Mutating a minibinder against a Populus TF-B3 domain-containing protein

Target, a TF-B3 domain-containing protein from Populus: MATVLIRKPLTFTDINYCLSYPARTLCEFPMVEGQTAIWFQARDLTGKVWNFELSIRPCGYPKPVIRGDWLNYVREKGLTVRDVIVLTREQDIQNGETYHVKVEPDLELTL

Starting binder: QSLAERRAQLIILEVRSNPDISEDELEDMAYEVALEMVRNGVRLADVARALARDRDPRYRRKIIRVMNLLARYARELEEHRRNQ

Co-folded model of the target and the binder:
């Protein structure tokens, strides 16, 4: 069973700084009190594994963002503003919880 | 030129190209520049100078807002770093 954690068009901030994580799915990550970051591995469609960090700002508003390999992923995949990023979590009997990242193709651009 | 300075200049480009940019987006960009600045020991004055390069009065209020956010976040992040 797959849970969609993120499905959104990328903004300028997302591709140049860090990926904004939607607050509505933050509960899908088990954050203990005082913990400001959780690392997880996401696999892309080529099978490459990316080490993402979900972090909450240590000061100011507690806004969740994805860091770690995120900008490396953006550069390698050539992502731009308005590309739609999809992050999912799957429950696999053999592998347990696994995370998957992809860019939904624009039909006009994938030809 | 440092990464923090280049990222500050990117804020100018986004402010010019997106007249509907939200306060939340300005806060996000300022915070990330401040984080980069504190982590790499880049002086606030150098980053502020990079932001001040745009003298167009149409964007002045937003750029000043970004400068104020940058200074606040840099101070807070430096205090956090010192306190572990």
């Amino acid at each position: 069973m797959a849970t969609v954690l993120i499905r959104k068009p990328l903004t300028f901030t997302d591709i140049n700084y860090c990926l904004s994580y939607p607050a509505r799915t933050l509960c899908e990550f088990p954050m203990v009190e005082g913990q400001t970051a959780i690392w997880f591995q996401a696999r892309d469609l080529t099978g490459k594994v990316w080490n993402f960090e979900l972090s909450i700002r240590p000061c100011g508003y507690p806004k969740p963002v994805i860091r770690g390999d995120w900008l490396n992923y953006v550069r390698e995949k050539g992502l731009t503003v308005r590309d739609v990023i999809v992050l999912t979590r799957e429950q696999d009997i053999q592998n347990g919880e696994t995370y998957h990242v992809k860019v939904e193709p624009d039909l006009e651009l994938t030809l | 030129q440092s990464l923090a300075e280049r990222r500050a200049q990117l804020i100018i480009l986004e402010v010019r190209s997106n007249p509907d940019i939200s306060e939340d987006e300005l806060e996000d960009m300022a915070y990330e520049v401040a984080l980069e600045m504190v982590r790499n020991g880049v002086r606030l004055a150098d980053v502020a100078r990079a932001l001040a390069r745009d003298r167009d009065p149409r964007y002045r209020r937003k750029i000043i807002r970004v400068m104020n956010l940058l200074a606040r976040y840099a101070r807070e992040l430096e205090e956090h770093r010192r306190n572990q």

All structures and binding effects here are computed predictions, with no experimental measurement behind them.

Variant 1. What happens on mutating the binder's arginine 7 to phenylalanine and glutamate 14 to lysine?

Result: The variant scores below the start, which remains the running best. Binder Arg7 originally hydrogen-bonds with target Asn16 and Tyr17, while binder Glu14 rests against target Phe12. The variant cannot be placed reliably, and the mutations' effects cannot be separated.

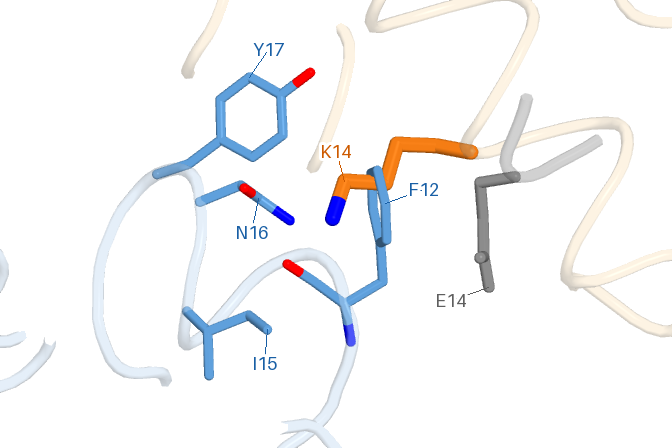
Glutamate 14 to lysine, overlaid on the earlier pose, with the old side chain gray, the new one orange, and target Phe12, Ile15, Asn16 and Tyr17 blue. The close-ups each come from a single predicted structure, whose polar contacts are dashed; the text goes by what most predictions agree on, which may be fewer bonds.

Variant 2. How does the binder fare with glutamate 27 to alanine?

Result: It scores far above the start and becomes the running best. Glu27 has no lasting contact, whereas Ala27 sits against target Tyr61. Binder Asp24 gains packing and a hydrogen bond with that tyrosine, and binder Arg7 trades its earlier contacts for a different hydrogen bond to target Tyr17. A small, nonpolar side chain probably lets the Tyr61 ring settle against the binder's second helix.

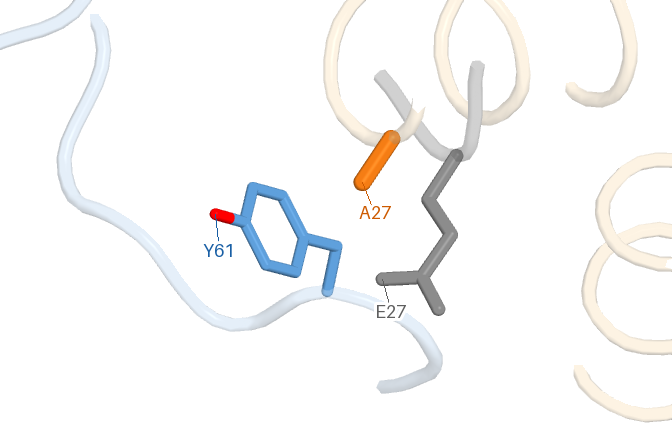
Glutamate 27 to alanine, with target Tyr61.

Variant 3. What follows from mutating binder aspartate 24 to asparagine?

Result: This is predicted to diminish binding greatly. Asp24 engages target Tyr61 and forms a salt bridge with target Lys63; Asn24 holds neither, and binder Ala27 and Asp28 also lose Tyr61. Since asparagine is similar in size but neutral, the charge seems to secure this patch.

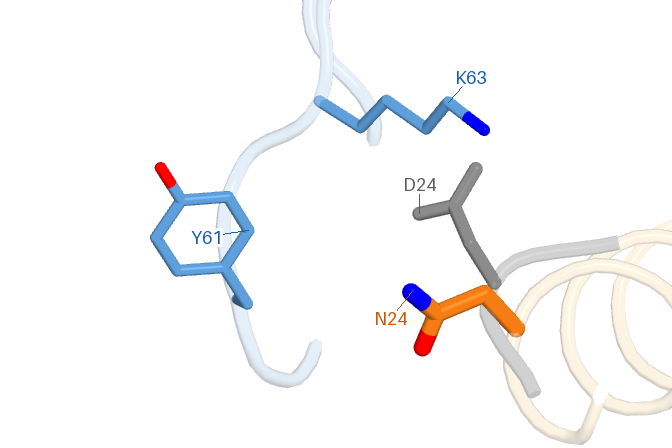
Aspartate 24 to asparagine, with target Tyr61 and Lys63.

Variant 4. What does binder arginine 7 to glycine do?

Result: The variant scores far below the running best. It removes the side chain that hydrogen-bonds to target Tyr17, and no dependable pose emerges. Glycine's flexibility may also weaken the first helix.

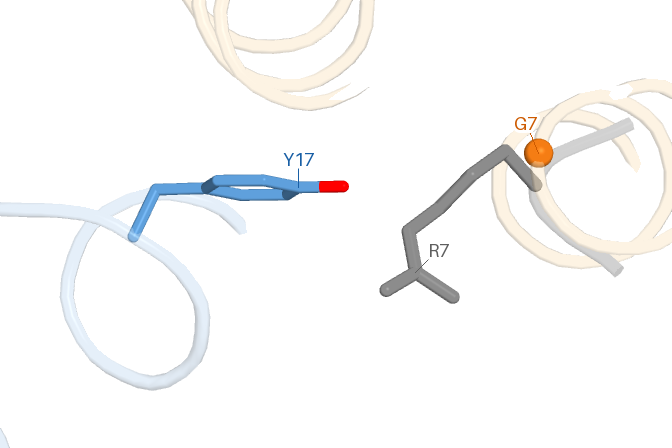
Arginine 7 to glycine, overlaid on the earlier pose, with target Tyr17.

Variant 5. How does binder glutamate 32 to aspartate compare?

Result: Predicted binding diminishes sharply. Glu32 lies against target Thr13, Tyr17 and Cys18 and forms salt bridges with target Arg57 and Arg67. With Asp32, the binder's placement is uncertain. Aspartate keeps the charge but is one carbon shorter, suggesting that reach matters.

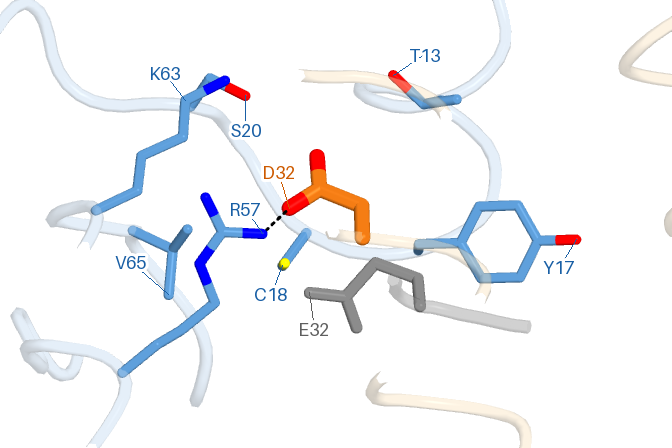
Glutamate 32 to aspartate, with target residues including Thr13, Tyr17, Cys18 and Arg57.

Variant 6. What if the binder combines glutamate 25 to glutamine, alanine 52 to glutamate, leucine 77 to isoleucine and histidine 80 to tyrosine?

Result: The combination is predicted to boost binding, and all four mutations join the running best. Binder Tyr80 covers target Pro58 and Cys59 as histidine does, and binder Tyr31 gains contact with Cys59. Binder Gln25 and Ile77 only graze their predecessors' partners, target Thr11 and Cys59, while position 52 stays out of contact. The larger ring at 80 may suit the proline surface, but no mutation is tested alone.

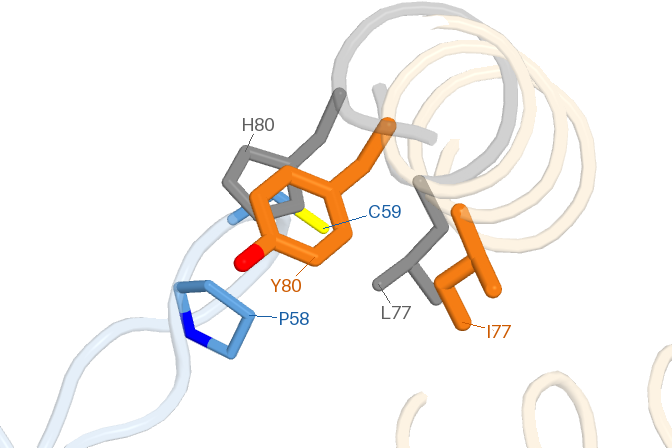
Histidine 80 to tyrosine and leucine 77 to isoleucine, with target Pro58 and Cys59.

Variant 7. What comes of binder serine 17 to threonine with leucine 69 to arginine?

Result: The pair scores above the running best and is carried forward. Neither position holds the target before or after, so the contacts do not explain the gain.

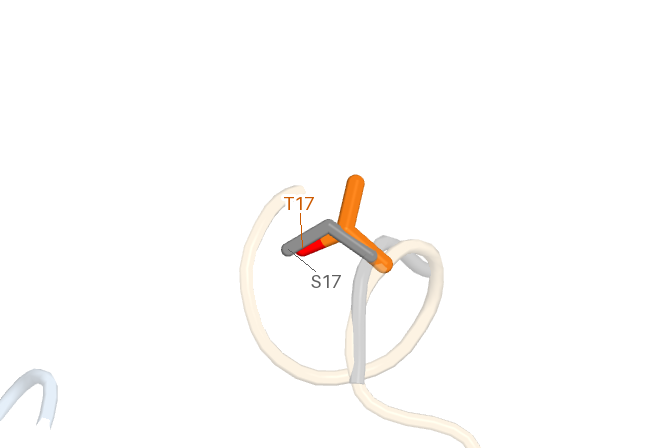
Serine 17 to threonine, with no target residue near enough to draw.

Variant 8. How does the binder respond to asparagine 18 to aspartate?

Result: It scores far below the running best. Neither side chain at this loop position engages the target. Elsewhere, binder Arg7 reverts to its starting contacts, binder Met29 loses a backbone hydrogen bond to target Thr13, and binder Tyr31 loses target Cys59. The added charge may act indirectly, by altering the loop.

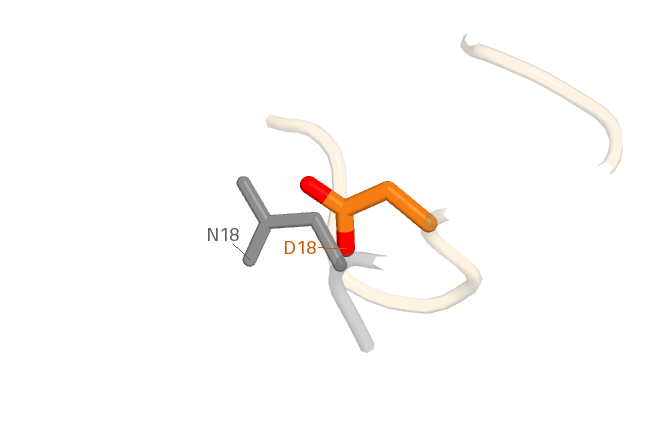
Asparagine 18 to aspartate, with no target residue within drawing range.

Variant 9. What is the effect of binder isoleucine 64 to arginine plus alanine 71 to valine?

Result: Together they are predicted to diminish binding. Both positions are in the fourth helix, without stable target contacts, yet the interface changes as in variant 8. Altered packing within the binder is one possible cause.

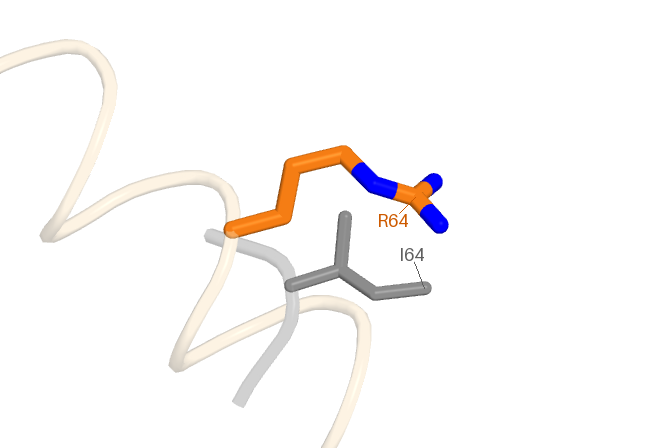
Isoleucine 64 to arginine, with no target residue close enough to show.

Variant 10. What if binder alanine 71 to valine accompanies arginine 81 to glutamate?

Result: This scores below the running best. Neither site engages the target, and the same indirect changes recur. Valine, shared with variant 9, suits helices less well than alanine, but its role is never isolated.

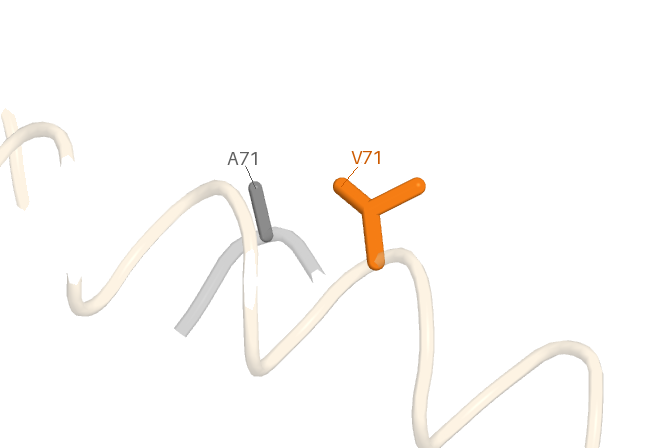
Alanine 71 to valine, with no target residue near enough to draw.

Variant 11. How does the binder fare with arginine 7 to alanine, glutamate 32 to methionine, tyrosine 73 to phenylalanine and glutamate 76 to aspartate?

Result: It scores far below the running best. Neutral Met32 still lies against the target but forfeits the salt bridges to its Arg57 and Arg67. Binder Ala7 only brushes target Tyr17, Phe73 keeps target Tyr61 but loses Gly60, and the shorter Asp76 loses a hydrogen bond to that glycine's backbone. The pose shifts, and binder Asp24 releases target Tyr61 and Lys63. The lost polar contacts probably contribute together.

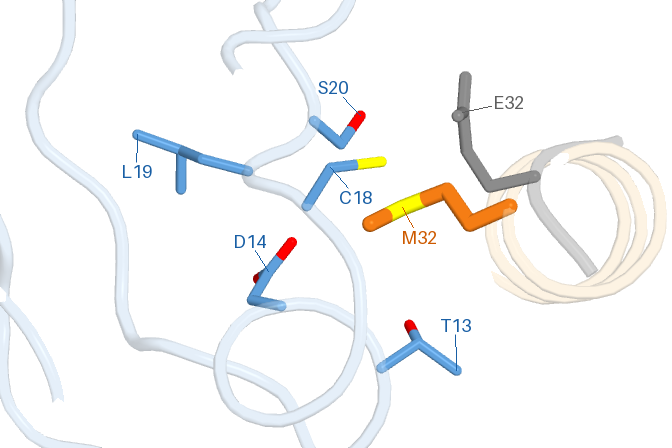
Glutamate 32 to methionine, with the old binder overlaid on the new pose and target residues including Thr13, Cys18 and Ser20.

Variant 12. What about binder aspartate 28 to isoleucine, tyrosine 31 to aspartate, leucine 35 to glutamate and tyrosine 73 to phenylalanine?

Result: These are predicted to diminish binding greatly, and no trustworthy pose remains. In the running best, Asp28 pairs with target Arg57 and Lys63 and hydrogen-bonds to target Ser20, while binder Tyr31 spans target Arg57 and Cys59 through Tyr61. Removing that charge and that ring plausibly costs more than changing binder Leu35, which only skims target Arg67, or removing the hydroxyl of binder Tyr73.

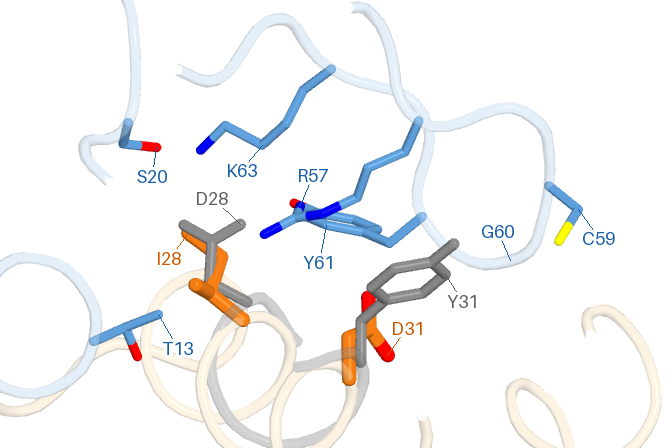
Aspartate 28 to isoleucine and tyrosine 31 to aspartate, overlaid on the earlier pose, with target residues including Ser20, Arg57, Tyr61 and Lys63.

Variant 13. What does binder glutamate 14 to glycine do?

Result: It scores about level with the running best and is not kept. Position 14 nearly loses target Phe12, but binder Leu13 picks up that ring and binder Leu10 meets target Asn16 and Tyr17, perhaps compensating. Binder Asp28 loses some packing and Arg7 its hydrogen bond, so that bond alone is unlikely to explain variant 4.

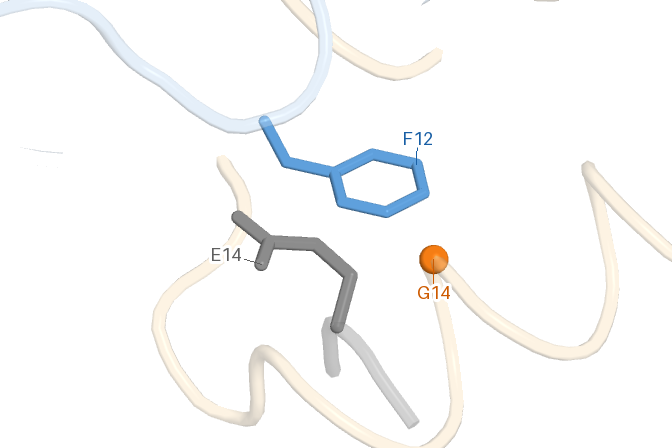
Glutamate 14 to glycine, with target Phe12.

Variant 14. What follows from binder alanine 27 to glycine, aspartate 28 to asparagine, methionine 29 to leucine and valine 33 to isoleucine?

Result: The set scores far below the running best. Binder Asn28 hydrogen-bonds to target Ser20 and Arg57, but both salt bridges are gone. Gly27 scarcely reaches target Tyr61, Leu29 gives up target Phe12 and the bond to Thr13, and Ile33 retains target Tyr17. Lost charge and looser packing may both contribute.

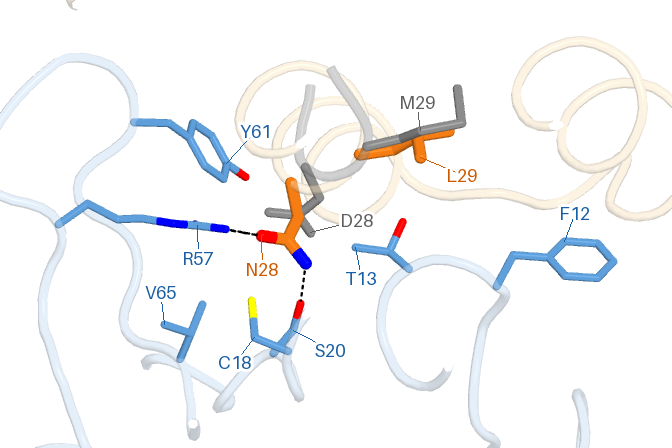
Aspartate 28 to asparagine and methionine 29 to leucine, with target residues including Phe12, Thr13, Ser20 and Arg57.

Variant 15. How do binder glutamate 14 to lysine, methionine 29 to phenylalanine, glutamate 36 to lysine and arginine 72 to tyrosine perform?

Result: Predicted binding diminishes steeply, and the pose is unresolved. Beforehand, binder Glu14 and Met29 touch target Phe12, binder Glu36 hydrogen-bonds to target Tyr17, and binder Arg72 has no regular target partner. Two charge reversals may be unwelcome near this positively charged site, and a rigid ring at 29 may fit poorly.

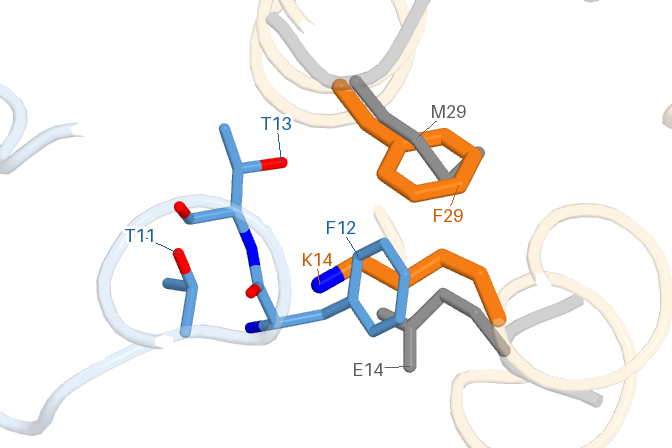
Methionine 29 to phenylalanine and glutamate 14 to lysine, overlaid on the earlier pose, with target Thr11, Phe12 and Thr13.

Variant 16. What happens with binder valine 33 to threonine and aspartate 54 to glutamate?

Result: The variant scores far below the running best. Val33 nestles against target Tyr17, whereas the similarly shaped but polar Thr33 hardly meets it. Binder Arg7 loses its bond to that tyrosine, and binder Met29 and Glu32 lose contacts with target Thr13. Position 54 stays off the target, making lost nonpolar packing the likelier, though unproven, cause.

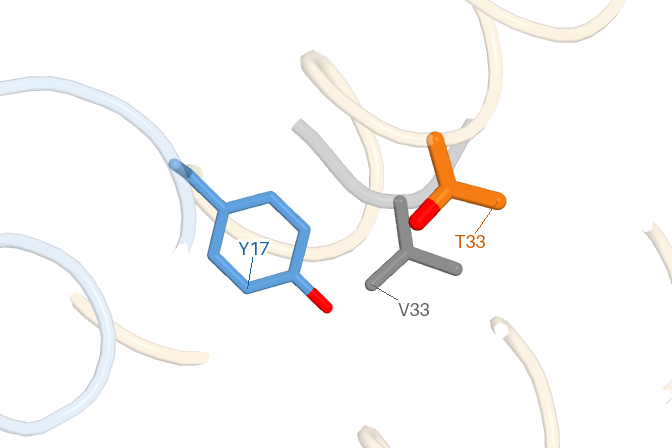
Valine 33 to threonine, with target Tyr17.

Variant 17. What if the binder takes alanine 27 to isoleucine, aspartate 28 to glutamine, isoleucine 77 to valine and tyrosine 80 to methionine?

Result: The mutations are predicted to diminish binding greatly, leaving no reliable placement. Gln28 lacks the charge that pairs with target Arg57 and Lys63, and Ile27 may crowd target Tyr61. Met80 removes the ring over target Pro58 and Cys59, while position 77 has little contact to lose. Their shares cannot be separated.

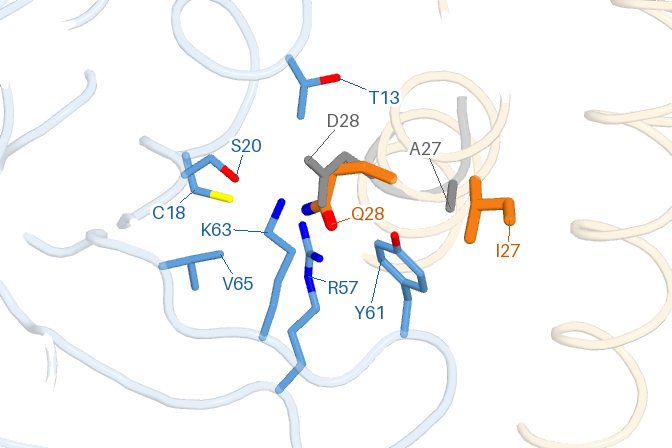
Aspartate 28 to glutamine and alanine 27 to isoleucine, overlaid on the earlier pose, with target residues including Arg57, Tyr61 and Lys63.

The overall best is variant 7, which carries Thr17, Gln25, Ala27, Glu52, Arg69, Ile77 and Tyr80. It scores far above the start, with a confidently predicted interface.

Final binder: QSLAERRAQLIILEVRTNPDISEDQLADMAYEVALEMVRNGVRLADVARALERDRDPRYRRKIIRVMNRLARYAREIEEYRRNQ

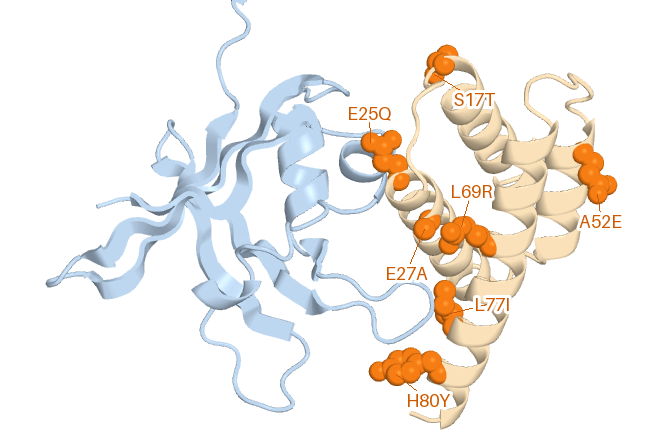
The final complex, with the target pale blue, the binder pale orange and side chains that differ from the start as orange spheres.

The predictions favor a binder whose second helix presents acidic side chains to the target's basic ones: Asp24 to target Lys63, Asp28 to target Arg57 and Lys63, and the longer Glu32 to target Arg57 and Arg67. They also favor small Ala27 against target Tyr61. With less certainty, since these positions change only in combinations, they favor nonpolar Val33 and hydrogen-bonding Glu36 at target Tyr17, flexible Met29 at target Phe12, and binder Tyr31, Tyr73, Glu76 and Tyr80 along the target loop from Arg57 to Tyr61.

They argue against neutralizing the binder's acids at 24, 28 and 32, shortening Glu32, or replacing Arg7 with glycine, although position 14 tolerates glycine. Positions outside the interface also need care, as aspartate at binder position 18 is strongly disfavored without any lasting contact of its own.